Researcher: The target is the large subunit of 2-oxoglutarate carboxylase from Bacteroidota: MAKKNKDLVDFAVTARKYRTKLTTKYNQRKPWIDPNPYEIQSIIPGTIIEVFVKEGEVVQEGDPLLILEAMKMMNHIQMPFTAKIKKINVNVGDKIPKDMSMIELEAADEDDDEENQ

The starting binder is a nanobody: QVQLQESGGGLVQPGGSLRLSCAASGLYFEYYSMGWFRQAPGKEREFVAMIRGARGSTDYADSVKGRFTISRDNGKNTVYLQMDSLKPEDTAVYYCAAGRGVSRRDTGPSAFDSWGQGTQVTVSS

The predicted pose of the binder on its target:
Amino acid sequence: MAKKNKDLVDFAVTARKYRTKLTTKYNQRKPWIDPNPYEIQSIIPGTIIEVFVKEGEVVQEGDPLLILEAMKMMNHIQMPFTAKIKKINVNVGDKIPKDMSMIELEAADEDDDEENQ
Amino acid sequence: QVQLQESGGGLVQPGGSLRLSCAASGLYFEYYSMGWFRQAPGKEREFVAMIRGARGSTDYADSVKGRFTISRDNGKNTVYLQMDSLKPEDTAVYYCAAGRGVSRRDTGPSAFDSWGQGTQVTVSS
Repeated sequence: MAKKNKDLVDFAVTARKYRTKLTTKYNQRKPWIDPNPYEIQSIIPGTIIEVFVKEGEVVQEGDPLLILEAMKMMNHIQMPFTAKIKKINVNVGDKIPKDMSMIELEAADEDDDEENQ
Repeated sequence: QVQLQESGGGLVQPGGSLRLSCAASGLYFEYYSMGWFRQAPGKEREFVAMIRGARGSTDYADSVKGRFTISRDNGKNTVYLQMDSLKPEDTAVYYCAAGRGVSRRDTGPSAFDSWGQGTQVTVSS
């Protein structure tokens, strides 16, 4: 538990301080003003560490999509809204550039039974 | 590259219970869907139960609903199958499987990426 202090403190600081400041500055920098909401693009170059979803799957807002390692940070990319995975353009181990379409989405209306209830 | 190891199989009388365990290696276990399949002699491997990553929702084959319960302990990287009210037709080799998909509905064996070696369950007088 005490040596776990570093892990717990690092987690809490990363989750709260960095998310708050990075989210504020990042959102004010305008890359989100006009993106295609049905594309999950890389915002920085990095390496794909894990992919948690499959094509054809309806994924709910907040669920994990993939992990992108960039600048020694593990960036957990989450689903931005409930939608269906149309296509996955990346594989684990890929080194990808900035502004690459990693995952394409499509409307989930046809198979969205769990959420529509 | 998730590696899976089943345990807990054995011989049990009809109406008895067993609890299977599957230890998984690898990072991010809590996001992977886990399943149990079984294969009786001369038959194809069939779906038994699945517990999805992230939200932990479950699905069961009709033949085991109400009798089997799948669960997971993400702190121990382990998935369990509690089997109650066992019948002779439950006799099979039981396999643990892991795959991507946080809300997937496909329960076929091709939907899973990693498999264990299997553990024998025999229900007999």

How does it sit on the target?

Modeller: It has no reliable predicted placement. All structures and binding effects here are inferred by computation, not observed. Residues are numbered sequentially along each chain, not by an antibody scheme.

Researcher: What does R104K do in the binder's CDR3?

Modeller: Predicted binding is essentially unchanged. One long, positive side chain replaces another, and the nanobody still finds no definite position. The starting design stays.

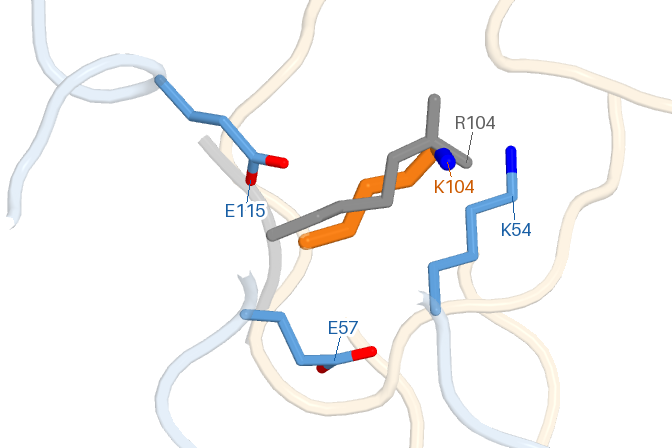
R104K with target K54, E57 and E115; close-ups show old side chains in gray, new ones in orange and target residues in blue. In every panel, a dashed line is a polar contact in that particular model; the text follows the consensus of the predictions, so the two can differ.

Researcher: And Y28F/R104N, in CDR1 and CDR3?

Modeller: The modelled interface improves, making this the best design so far. A pose emerges: binder F28, lacking tyrosine's hydroxyl, rests against target E50, F52, I67 and H76, while binder N104 makes a backbone hydrogen bond to target E57. Either replacement could be responsible, and both carry forward.

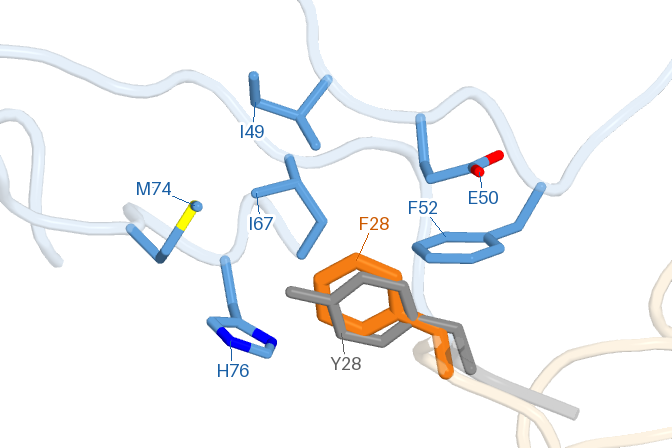
Y28F with target E50, F52, I67 and H76.

Researcher: What about F28I/R100Q?

Modeller: That mutant scores far below the best design so far and loses its defined pose. The ring at 28 becomes a branched chain, and CDR3 gives up the arginine lying against target V51 and K54. Either loss could matter.

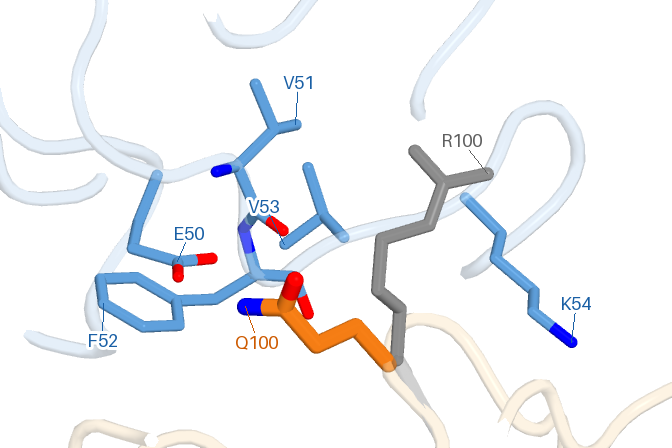
R100Q laid onto the earlier design's pose, with target V51, F52 and K54.

Researcher: How does G101R/F112V fare, both in CDR3?

Modeller: Predicted binding is greatly reduced, and placement becomes uncertain. Binder G101 had bonded backbone to backbone with target F52, an approach that may leave no room for arginine. Binder F112 had no consistent target contact, though it might support the loop.

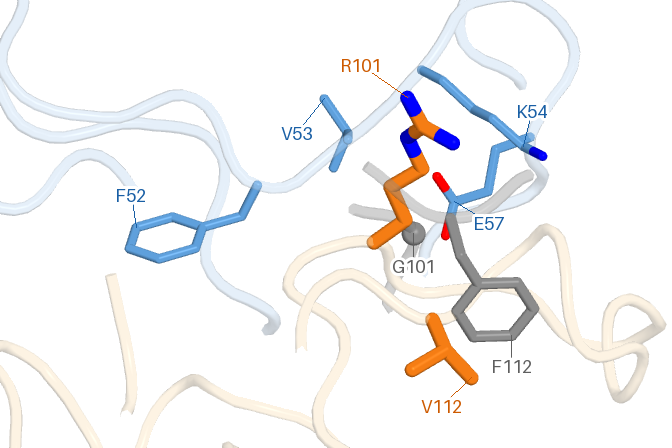
G101R/F112V with target F52, V53, K54 and E57.

Researcher: And Y32N/A54K, in CDR1 and CDR2?

Modeller: The modelled interface deteriorates sharply, leaving no dependable pose. Binder Y32 had hydrogen-bonded to target E50 and leaned on F52, and asparagine may be too short for both. Binder A54 had touched target P64, a nonpolar surface that may not suit a charged lysine.

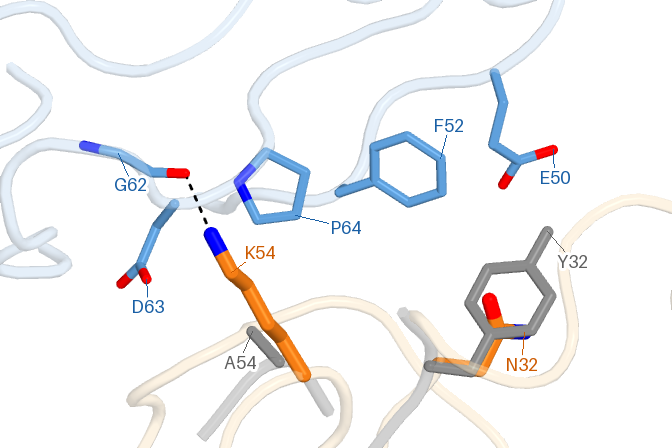
Y32N/A54K with target E50, F52 and P64.

Researcher: What does F28V do alone?

Modeller: It scores far below the best design so far, with no settled pose. Valine is hydrophobic too, but probably cannot span the ring's contacts with target E50, F52, I67 and H76. Size and shape seem to count here.

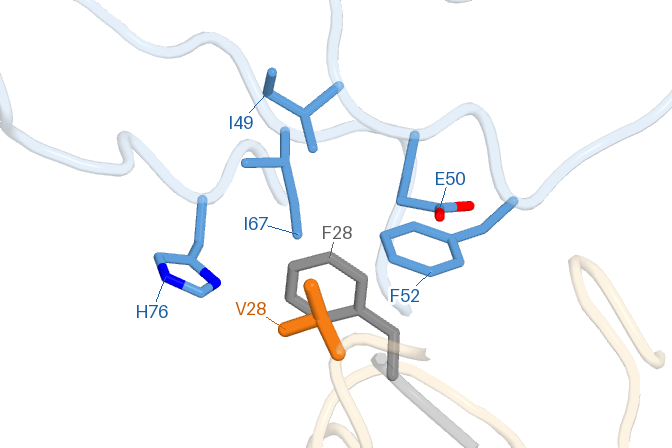
F28V with target E50, F52, I67 and H76.

Researcher: What about A54I/V102F, in CDR2 and CDR3?

Modeller: Predicted binding is greatly improved, and both replacements join the best design so far. Binder I54 meets target P64, as alanine did. Binder F102 keeps valine's backbone hydrogen bond to target E57 and its contacts with V59 and P64, and also reaches F52, V53 and D63. The ring plausibly fills this largely hydrophobic patch, though this mutant cannot divide the credit.

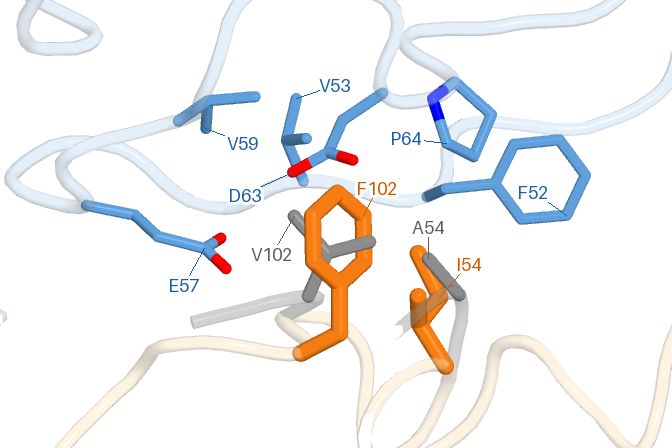
A54I/V102F with target F52, V53, V59 and P64.

Researcher: And F28K/R100Y?

Modeller: Predicted binding is much reduced, with no trustworthy pose. A flexible, charged lysine replaces the ring against target E50, F52 and I67, while a rigid tyrosine replaces the arginine along target V51 and K54. Any attraction between the new lysine and E50 appears insufficient to compensate.

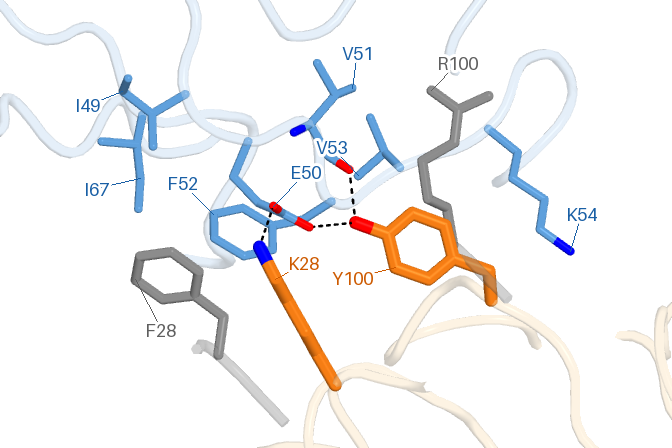
F28K/R100Y with target E50, V51, F52, K54 and I67.

Researcher: How does F102V/S103G fare in CDR3?

Modeller: The modelled interface deteriorates severely. Both positions keep their backbone hydrogen bonds to target E57, but valine no longer reaches target F52 or V53. Glycine loses serine's additional hydrogen bond and packing with E57, plus its bond to the target V58 backbone.

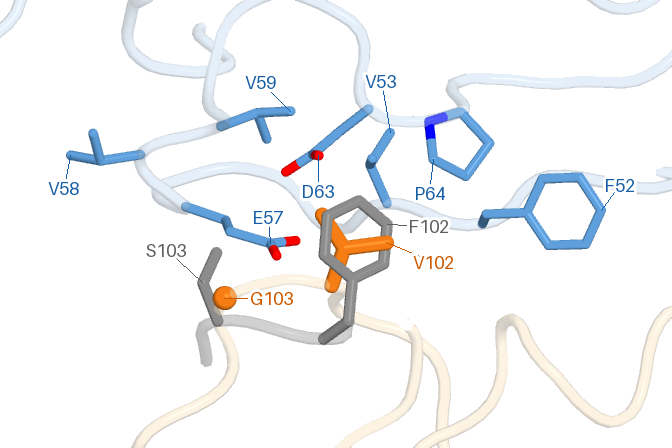
F102V/S103G with target F52, V53, E57 and V58.

Researcher: And S103G by itself?

Modeller: It scores below the best design so far. The same serine contacts disappear, suggesting that the small hydroxyl side chain helps anchor the loop. The drop is milder than with F102V included, which supports a contribution from the ring at 102.

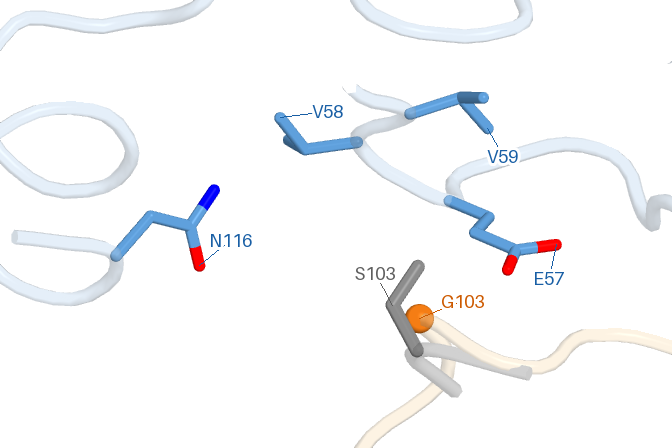
S103G with target E57, V58 and V59.

Researcher: What about F28S/D113N, in CDR1 and CDR3?

Modeller: Predicted binding is strongly reduced. Binder S28 hydrogen-bonds to target E50 and still touches F52, but loses I67. Neutral N113 gives up the salt bridge to target K54, and binder A111 loses its backbone hydrogen bond to that lysine. The new polar bonds apparently cannot cover these losses.

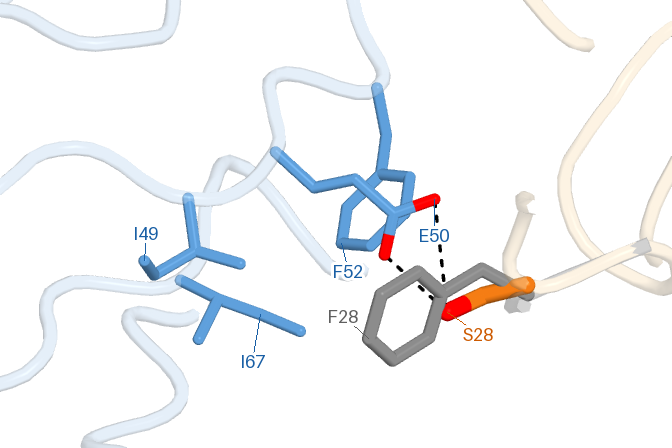
F28S with target E50, F52 and I67.

Researcher: What does S33N do in CDR1?

Modeller: This mutant scores above the best design so far and takes its place. Neither serine nor asparagine holds a lasting target contact, so direct contacts do not explain it. Binder R100 gains packing against target F52, possibly through an indirect effect on the loops.

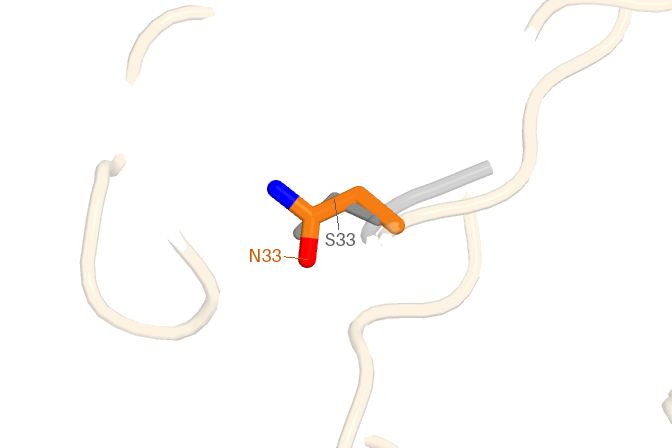
S33N, with no target residue close enough to draw.

Researcher: And S103G/D113E?

Modeller: Predicted binding is about unchanged, so neither replacement is kept. Glycine again loses packing with target E57 and the bond to V58. However, binder D113 only grazes target K54 in this background, whereas the longer glutamate forms a salt bridge, and binder R55 gains contact with target Q60. These gains may offset the loss.

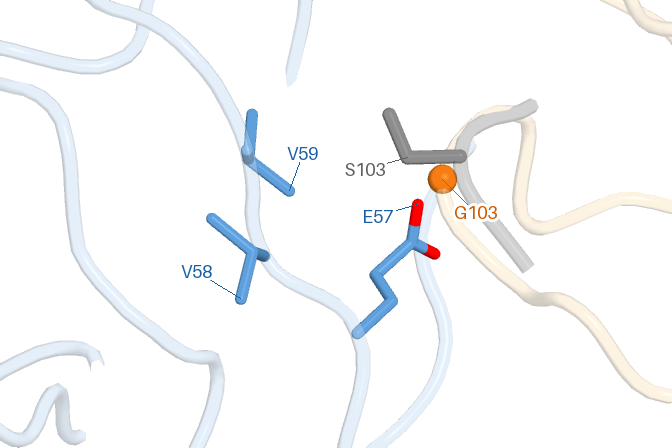
S103G with target E57, V58 and V59.

Researcher: How about R55T/D113F, in CDR2 and CDR3?

Modeller: The modelled interface deteriorates greatly, and no clear pose remains. Threonine cannot reproduce binder R55's salt bridge with target D63, and phenylalanine puts uncharged bulk where an acid lay near target K54. Lost charge pairing is a plausible cause.

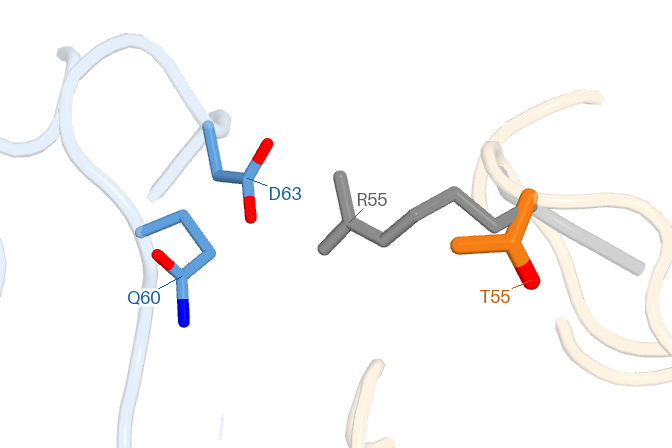
R55T with target Q60 and D63.

Researcher: And F28V/R55Y?

Modeller: It scores far below the best design so far and cannot be placed reliably. The ring against target E50, F52 and I67 goes, as does the salt bridge to target D63. F28V alone is already very damaging in an earlier background, so tyrosine's share is unclear.

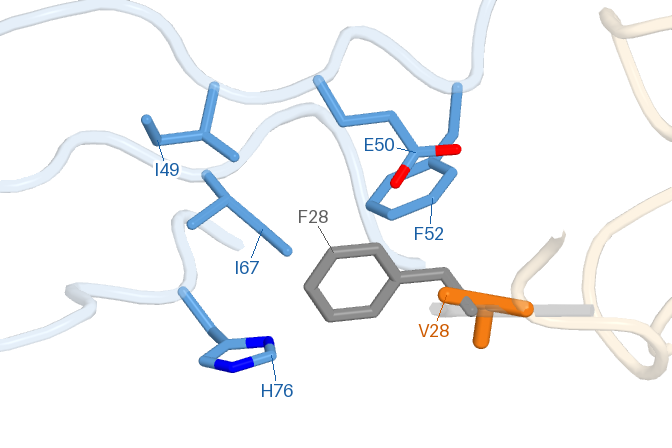
F28V with target E50, F52 and I67.

Researcher: Which design is best overall?

Modeller: The one carrying Y28F/S33N/A54I/V102F/R104N: QVQLQESGGGLVQPGGSLRLSCAASGLFFEYYNMGWFRQAPGKEREFVAMIRGIRGSTDYADSVKGRFTISRDNGKNTVYLQMDSLKPEDTAVYYCAAGRGFSNRDTGPSAFDSWGQGTQVTVSS

It scores far above the start, with moderate confidence in its predicted interface.

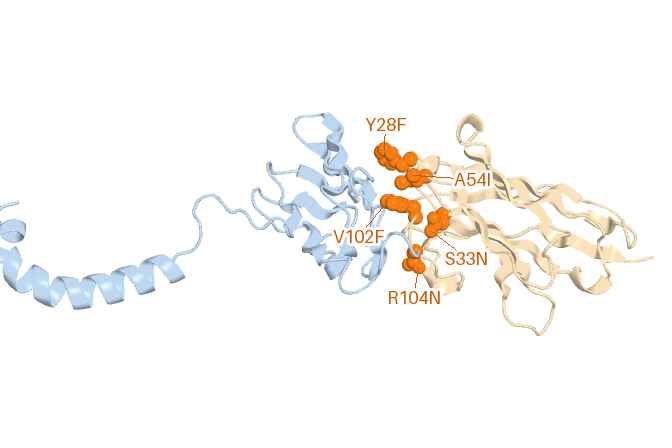
The whole final complex, with the target pale blue, the binder pale orange and side chains that differ from the start as orange spheres.

Researcher: What does this target want from a binder?

Modeller: The predictions favor phenylalanine at binder positions 28 and 102, both meeting target F52, with one extending to I67 and the other to V53, V59 and P64. Binder Y31 and I54 also cover P64, and binder Y32 hydrogen-bonds to target E50.

In CDR3, they favor keeping the long R100 against target F52 and K54, the tiny G101 paired with the F52 backbone, and the polar S103 beside E57 and V58. Binder R55 supplies a positive partner for target D63, and binder A111 a backbone bond to target K54. Asparagine is favored at 33, apparently indirectly.

They argue against shrinking either phenylalanine or removing serine 103 without compensation. Bulk at 101, a short side chain at 32, lysine at 54 and loss of charge at 55, 100 or 113 also look unfavorable, though that evidence comes only from paired replacements.